# A nanobody against the Sulfitobacter geojensis Hpt domain-containing protein

The starting design is a nanobody (VHH) modelled against a mostly helical face of an Hpt domain-containing protein from Sulfitobacter geojensis.

Target: MKDIADMLPGIERIQQRFLDMLKDRQGTIAHHVLAAWESKVAGEVVGHLDAAKAVLHQIAGSAGSLGFDELGQAARDCENEIISHLRSPEGELITLPAGLMKLLGNFLTLSKDLIGDS

Starting nanobody: QVQLVESVGGLVQPGDSLRLSCAASGPSISRYSMAWFRQVPGKEREFVSHIFDDDYTRYADSVEGRFTISRDSAKRTVYLQMNTLAPEDTAAYYCAAILFGLLPPRSPDEVDSWGQGTLVTVSS

Structure prediction before any mutation:
Amino acid sequence: MKDIADMLPGIERIQQRFLDMLKDRQGTIAHHVLAAWESKVAGEVVGHLDAAKAVLHQIAGSAGSLGFDELGQAARDCENEIISHLRSPEGELITLPAGLMKLLGNFLTLSKDLIGDS
Amino acid sequence: QVQLVESVGGLVQPGDSLRLSCAASGPSISRYSMAWFRQVPGKEREFVSHIFDDDYTRYADSVEGRFTISRDSAKRTVYLQMNTLAPEDTAAYYCAAILFGLLPPRSPDEVDSWGQGTLVTVSS
Repeated sequence: MKDIADMLPGIERIQQRFLDMLKDRQGTIAHHVLAAWESKVAGEVVGHLDAAKAVLHQIAGSAGSLGFDELGQAARDCENEIISHLRSPEGELITLPAGLMKLLGNFLTLSKDLIGDS
Repeated sequence: QVQLVESVGGLVQPGDSLRLSCAASGPSISRYSMAWFRQVPGKEREFVSHIFDDDYTRYADSVEGRFTISRDSAKRTVYLQMNTLAPEDTAAYYCAAILFGLLPPRSPDEVDSWGQGTLVTVSS
């Protein structure tokens, strides 16, 4: 398997900066997801999911080009599922689907593995 | 398939402490969050505690402040430290594993693998 570093000289510094930023970004995503999950107010759920979606979008847009393909796909999957949930009827918005929570768990697990967090 | 084996429970008196452990094995065990549920005969299994990692732990209201969930660094063993036990804590305790479970499962149906259960009896 060919290492992305062999294809793009100097990418290792960009990769490390991405991982340094990922430490804060994964925490921000987790914060918003927890707040959405605990809220009984649809407006709060939407606001928190929109905030998480924005951060996931940024990660999905850059991770693949830096050789973090699995993380990028996980971020995209979370983003797409949030978009889908936000289209739900108003009465269903406050109940986050189990599928979304599993996608977010996978994303956070991959993030922590890359960061080296135990 | 993930396999879960709980430690032997026990018979204790009110106010006592007891520590349960659950040994987890199988492929990709580090991708599973862990939980404890309990069941009184004739009732549904009820959530007790959940751990995704050191930063994300949750407790049922009835046990918060008395019970502590933890997991070893290799993610192969989960523990439930039960302090200040009372007769209402008498139940069969089950270890549970949830694939990619960031948050506690909303019902037992969301659990991916169960242990066989271990009995904890707190004398009245």

Numbering is sequential along each chain rather than by an antibody scheme. Every structure and every effect on binding described here comes from computation, not experiment.

In CDR3, L103 lies against target L34, W37 and M101, L102 against target L108, and F100 across target K102, G105 and N106. Binder L99 and D112 engage target K102, and binder R106 hydrogen-bonds to the backbone of target L96.

In CDR2, F52 touches target L108 and Y56 covers target A30 and L34. Salt bridges join D53 and D55 to target K112, and R58 to target E38. From CDR1, R31 rests on target T109 and pairs with target D113.

Each step mutates the parent, meaning the best design so far, and is compared with it.

## Step 1: F52L/I98T

F52 in CDR2 rests on target L108, while I98 in CDR3 only grazes target K102. In silico, the double mutant's affinity declines relative to the parent. No reliable pose emerges, and the loss cannot be assigned to either mutation. The starting design stays the parent.

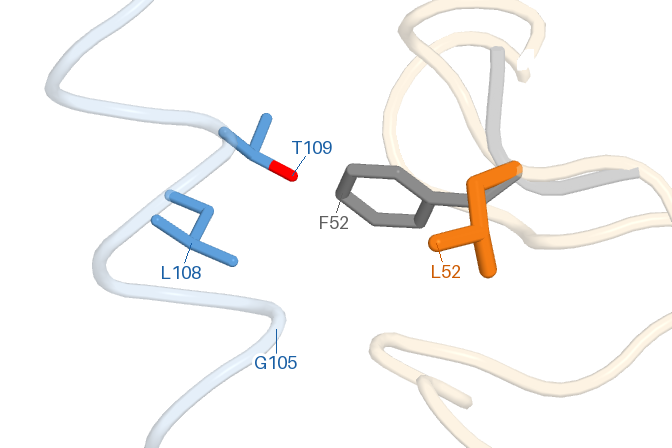
F52L overlaid on the parent's pose near target G105, L108 and T109, with the old side chain gray, the new one orange and target residues blue. In every panel, a dashed line is a polar contact in that particular model; the text counts only contacts that most of the models share.

## Step 2: L103V

L103 in CDR3 contacts the hydrophobic patch of target L34, W37 and M101. In this binder, L103V greatly boosts predicted binding. Valine keeps target W37 and M101, and the neighboring binder L102 takes over target L34. The shorter side chain probably lets the loop settle more closely onto the patch. L103V is carried forward.

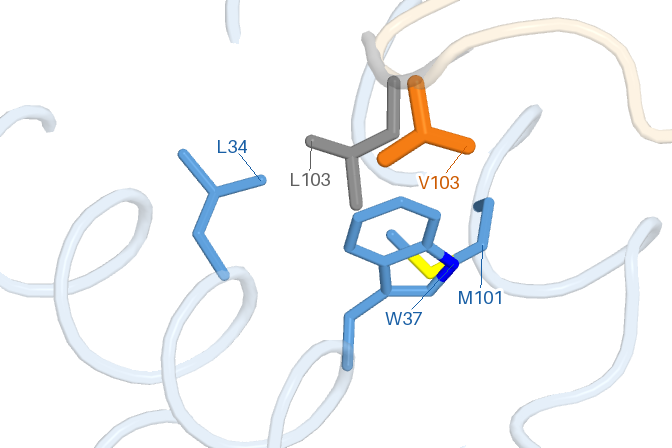
L103V with target L34, W37 and M101.

## Step 3: R31H

In the current parent, R31 of CDR1 only brushes target E70, N106, T109 and L110. R31H appears to improve binding in the model. Histidine sits on target T109 and hydrogen-bonds to target D113. Binder F100 gains target T109 and binder L102 gains target L104, while F52 leaves target G105. A compact ring may hold this polar site more steadily than a long, flexible arginine. R31H is kept.

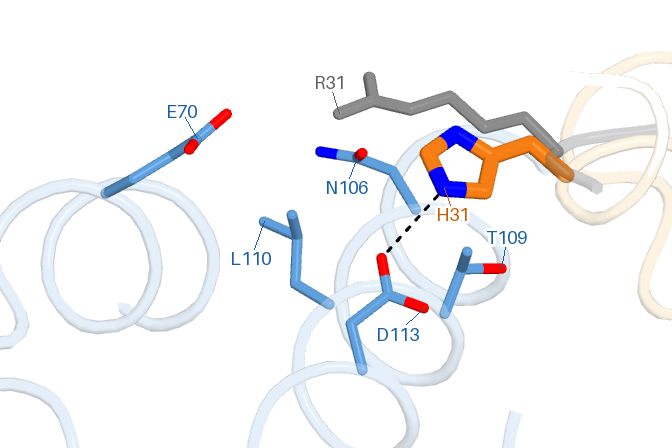
R31H with target N106, T109, L110 and D113.

## Step 4: F100D

F100 in CDR3 spans target G105, N106 and T109. The F100D substitution sharply reduces predicted affinity. Aspartate hydrogen-bonds to target T109, but the binder shifts. F52 moves from target L108 to L34, Y56 leaves target A30, binder D54 and Y56 meet target H31, and L99 loses its bond to target K102. In this parent, the ring seems to help hold the pose. The mutation is not retained.

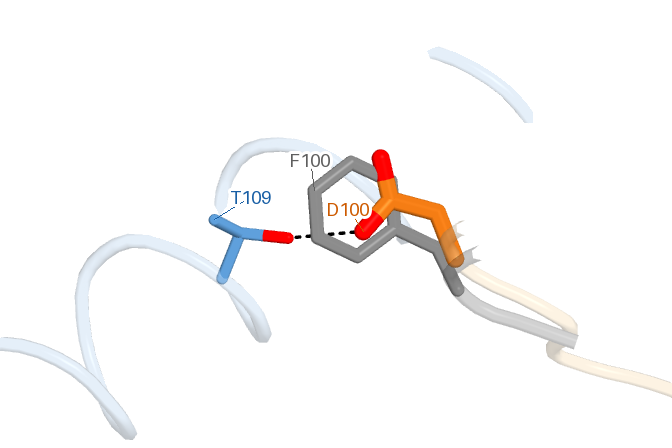
F100D with target T109, the parent overlaid on the variant's pose.

## Step 5: L102H

Binder L102 in CDR3 nestles among target L34, L104 and L108. In silico, the L102H variant's affinity falls far below the parent's. Histidine finds no lasting contact and the pose moves, breaking the contacts of L99 with target K102 and of F100 with target N106. A polar ring is probably a poor match for a site lined with leucines. The parent stands.

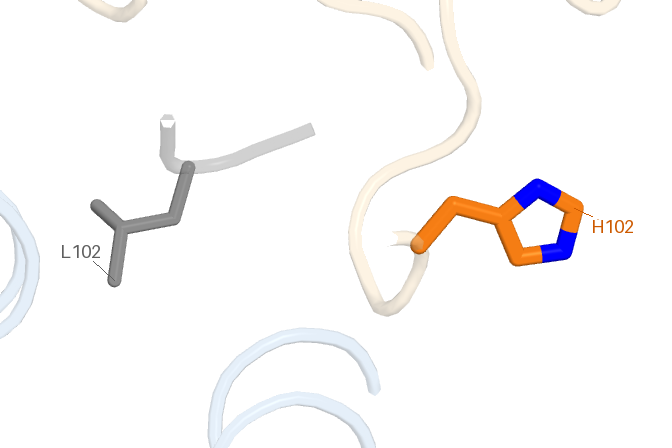
L102H, with the parent overlaid on the variant's pose and no target residue close enough to draw.

## Step 6: F100H

Here histidine replaces the phenylalanine lying over target G105, N106 and T109. In this binder, F100H reduces predicted binding. Histidine still covers target G105 and N106 and adds a hydrogen bond to the latter, but loses target T109. The new bond apparently does not make up for the lost coverage, and F100 stays.

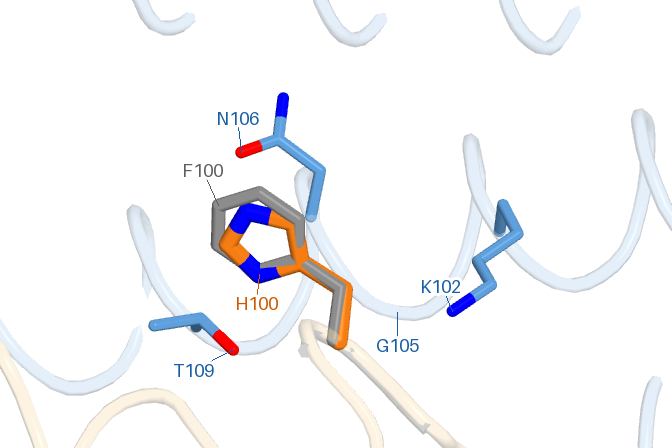
F100H with target K102, G105, N106 and T109.

## Step 7: R58L

R58 in CDR2 forms a salt bridge with target E38. R58L appears to impair binding severely in the model, and the complex has no dependable pose. Leucine cannot pair with a carboxylate, which suggests that the salt bridge helps anchor CDR2. R58 is retained.

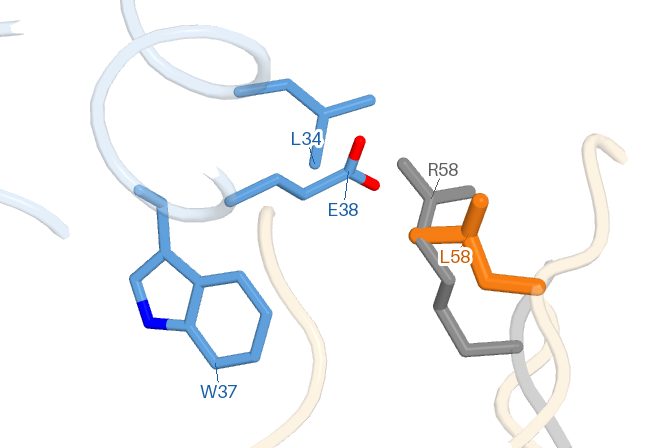
R58L with target L34, W37 and E38.

## Step 8: F100D/L102V

In CDR3, F100 covers target G105, N106 and T109, and L102 contacts target L34, L104 and L108. Together, the substitutions greatly reduce predicted affinity, leaving the binder's placement uncertain. F100D alone already carries a large penalty in this parent, so the step says little about valine. Neither is kept.

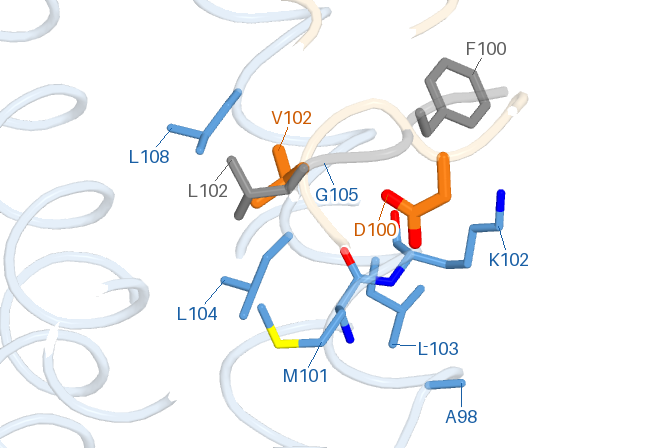
F100D/L102V overlaid on the parent's pose near target M101, K102, L104, G105 and L108.

## Step 9: H31A

Binder H31 rests on target T109 and hydrogen-bonds to target D113. In silico, the H31A variant's affinity drops below the parent's. Alanine makes no stable contact, and binder L102 loses target L104. This suggests that histidine contributes through its own contacts, beyond simply removing the arginine. H31 stays.

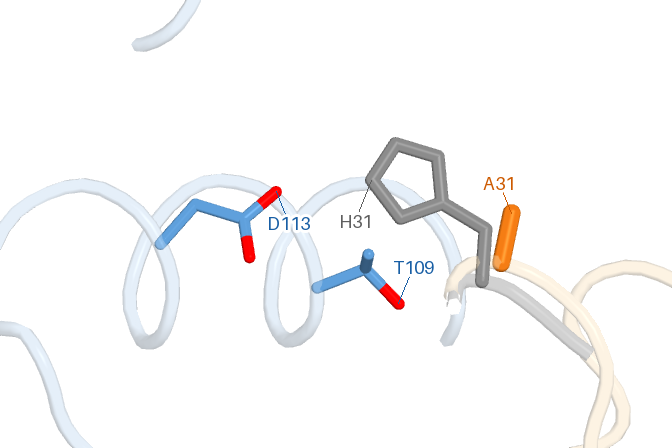
H31A with target T109 and D113.

## Step 10: L102K/D112S

Binder L102 sits among target L34, L104 and L108, and binder D112, also in CDR3, pairs with target K102. In this binder, the two mutations strongly reduce predicted binding and yield no trustworthy pose. One brings a charge to a hydrophobic site and the other removes a salt bridge, so either could be responsible. Both are discarded.

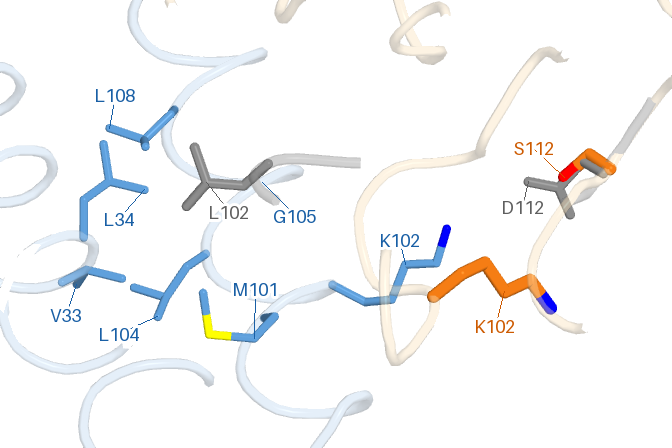
L102K/D112S overlaid on the parent's pose near target L34, K102, L104 and L108.

## Step 11: P104N

Binder P104 in CDR3 lies against target W37. P104N appears to impair modelled binding greatly, and the binder cannot be placed with confidence. Proline offers the indole a nonpolar ring and also restrains the loop backbone, and asparagine probably gives up both benefits. P104 is retained.

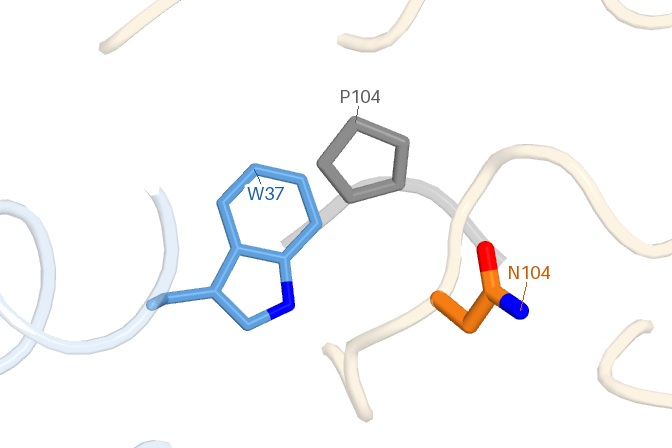
P104N overlaid on the parent's pose beside target W37.

## Step 12: Y56N

Y56 in CDR2 covers target A30 and L34. The Y56N substitution reduces predicted affinity by a wide margin, with no well-defined pose. A short polar amide likely cannot replace the broad ring on this nonpolar surface. The parent is unchanged.

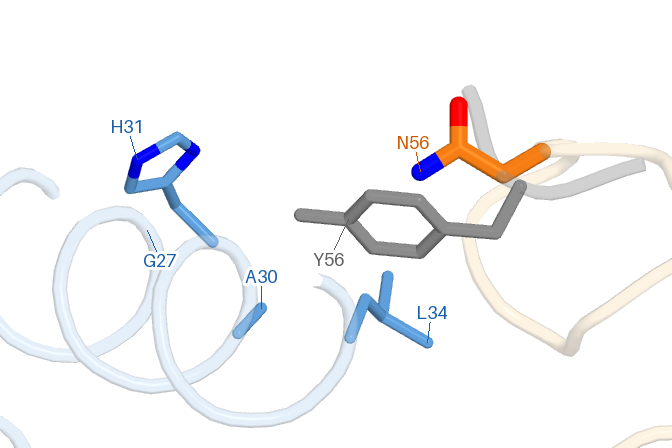
Y56N overlaid on the parent's pose near target G27, A30, H31 and L34.

## Step 13: L99I

L99 in CDR3 engages target K102 through a backbone hydrogen bond. In silico, the L99I variant's affinity is lower than the parent's. The bond survives, but binder L102 loses target L104. Branching next to the backbone may nudge the loop, though the contacts do not establish this. L99 stays.

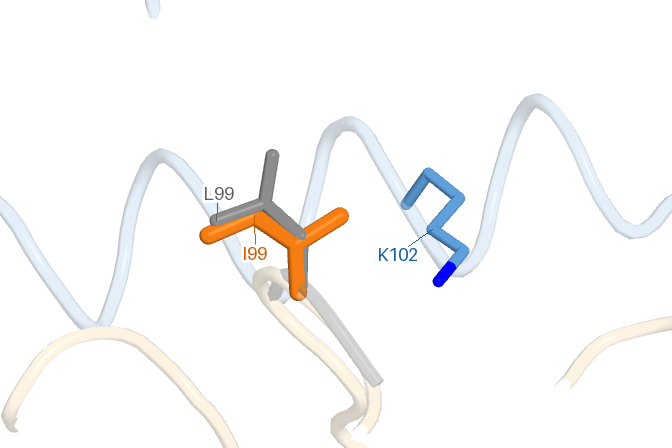
L99I with target K102.

## Step 14: F100V

Valine replaces the ring that spans target G105, N106 and T109. In this binder, F100V greatly reduces predicted binding, and no reliable pose is found. Valine has neither the reach of phenylalanine nor a side chain that can hydrogen-bond, so hydrophobicity alone seems insufficient here. It is not carried forward.

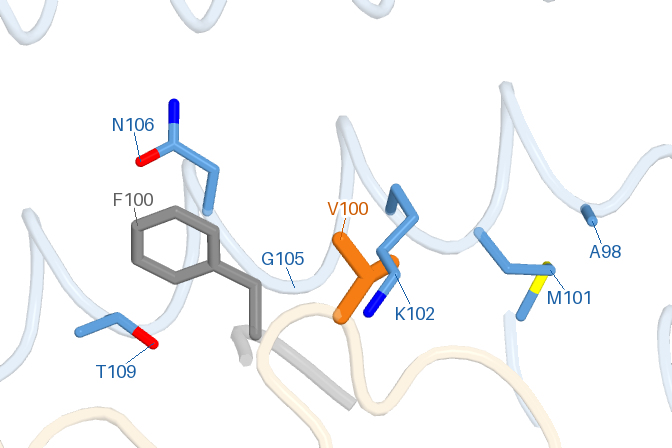
F100V overlaid on the parent's pose near target K102, G105, N106 and T109.

## Step 15: F52Q/F100D

F52 in CDR2 touches target L108, and F100 in CDR3 lies across target G105, N106 and T109. F52Q/F100D appears to improve binding in the model. D100 sits on target G105 and N106 and hydrogen-bonds to target N106 and T109, while Q52 has no persistent contact. Y56 loses target A30 but gains a hydrogen bond to target E38, binder R106 reaches target W37, and D53 loses its salt bridge to target K112.

Step 4 made F100D alone in the same parent, so F52Q is what turns a large predicted loss into a gain. Removing the ring at 52 may let the binder sit where aspartate can reach both polar partners. F52Q alone is untested, and the two are carried forward together.

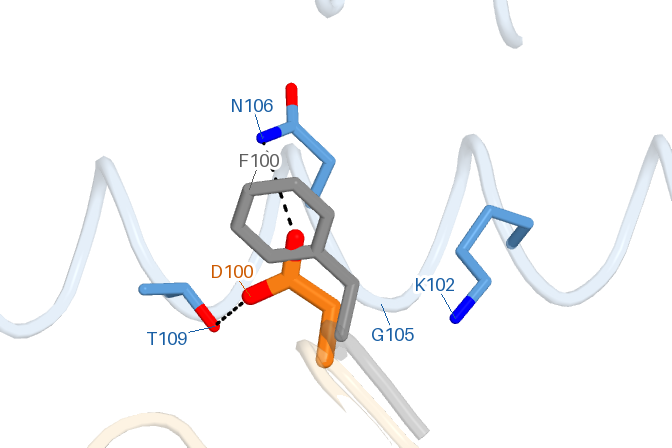
F100D with target K102, G105, N106 and T109.

## Step 16: V103L

V103 contacts target W37 and M101, and this mutation restores the starting leucine. The V103L substitution sharply reduces predicted affinity and leaves the pose unresolved. As in step 2, the site seems to suit the smaller side chain, even with the other mutations present. V103 stays.

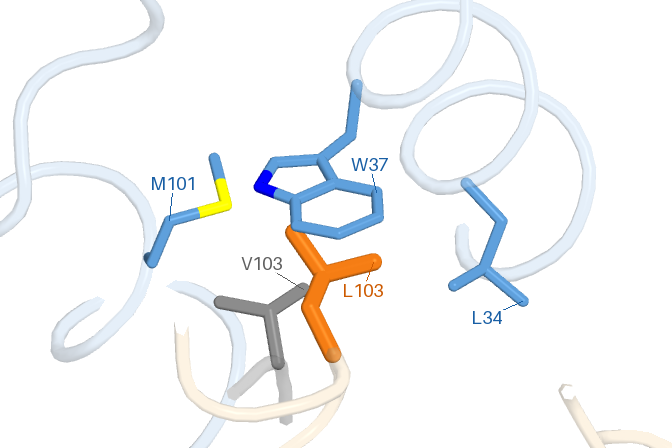
V103L with target L34, W37 and M101.

## Step 17: Y56K/V103T

Y56 now rests on target L34 and hydrogen-bonds to target E38, while V103 contacts target W37 and M101. In silico, the double mutant's affinity falls far short of the parent's, with no credible pose. Lysine removes the ring and threonine brings a hydroxyl to a nonpolar patch. Either could be costly, and neither is kept.

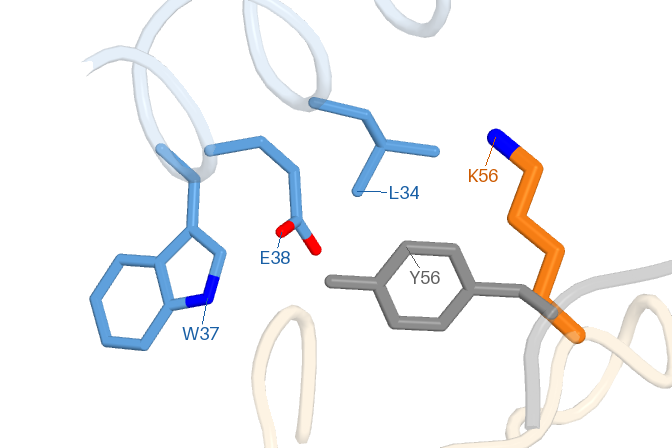
Y56K overlaid on the parent's pose near target L34, W37 and E38.

## Step 18: Y56A/R58L

Both CDR2 residues engage target E38, Y56 by a hydrogen bond and R58 by a salt bridge, and Y56 also covers target L34. In this binder, Y56A/R58L greatly reduces predicted binding, and the placement becomes uncertain. Neither new side chain can bond to target E38. R58L alone was very costly in an earlier parent, so the share due to alanine is unknown. The parent stands.

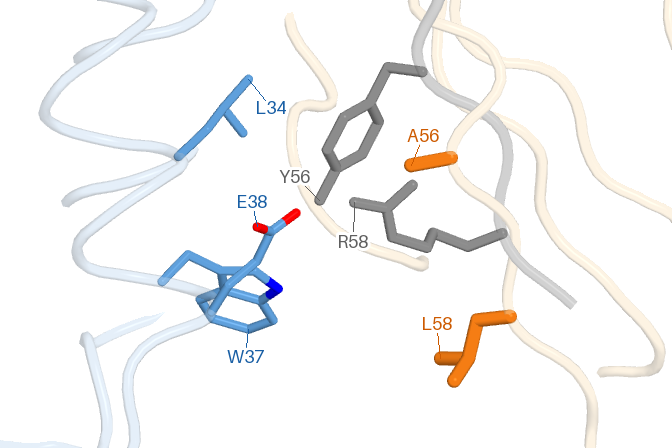
Y56A/R58L with target L34, W37 and E38.

## The design with R31H/F52Q/F100D/L103V

The best design overall comes from step 15. It is predicted to bind far better than the starting nanobody, and its interface is modelled with confidence.

Final nanobody: QVQLVESVGGLVQPGDSLRLSCAASGPSISHYSMAWFRQVPGKEREFVSHIQDDDYTRYADSVEGRFTISRDSAKRTVYLQMNTLAPEDTAAYYCAAILDGLVPPRSPDEVDSWGQGTLVTVSS

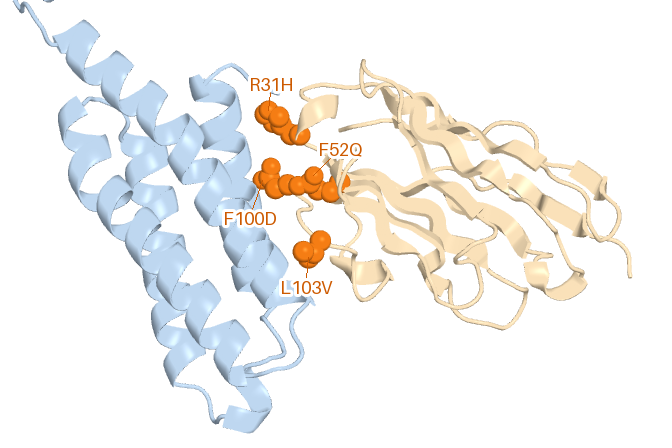
The final complex, with the target pale blue, the binder pale orange and side chains that differ from the start as orange spheres.

## What this target wants from a binder

The predictions favor a closely fitted nonpolar core from CDR3. Binder L102 lies against target L34, L104, G105 and L108, V103 against target W37 and M101, and P104 against target W37. Size matters here, since valine at 103 outperforms leucine in both backgrounds tried. Every variant that puts a polar or charged side chain at one of these positions fares much worse, although some carry a second mutation.

Around that core, the models favor well-placed polar partners: binder H31 for target T109 and D113, R58 for target E38, and Y56 for both target L34 and E38. Leucine is preferred to isoleucine at binder position 99, whose backbone bonds to target K102. The final design also keeps binder D112 paired with target K102 and binder R106 on target W37 and the L96 backbone, though neither is tested alone.

Binder positions 52 and 100 are best chosen together. With F52, phenylalanine at 100 beats histidine, valine and aspartate, yet Q52 with D100 is predicted to do better still, with hydrogen bonds to target N106 and T109. The predictions argue against D100 while F52 remains, against cutting back the side chains at 31 or 56 to alanine or asparagine respectively, and against removing the charge at 58.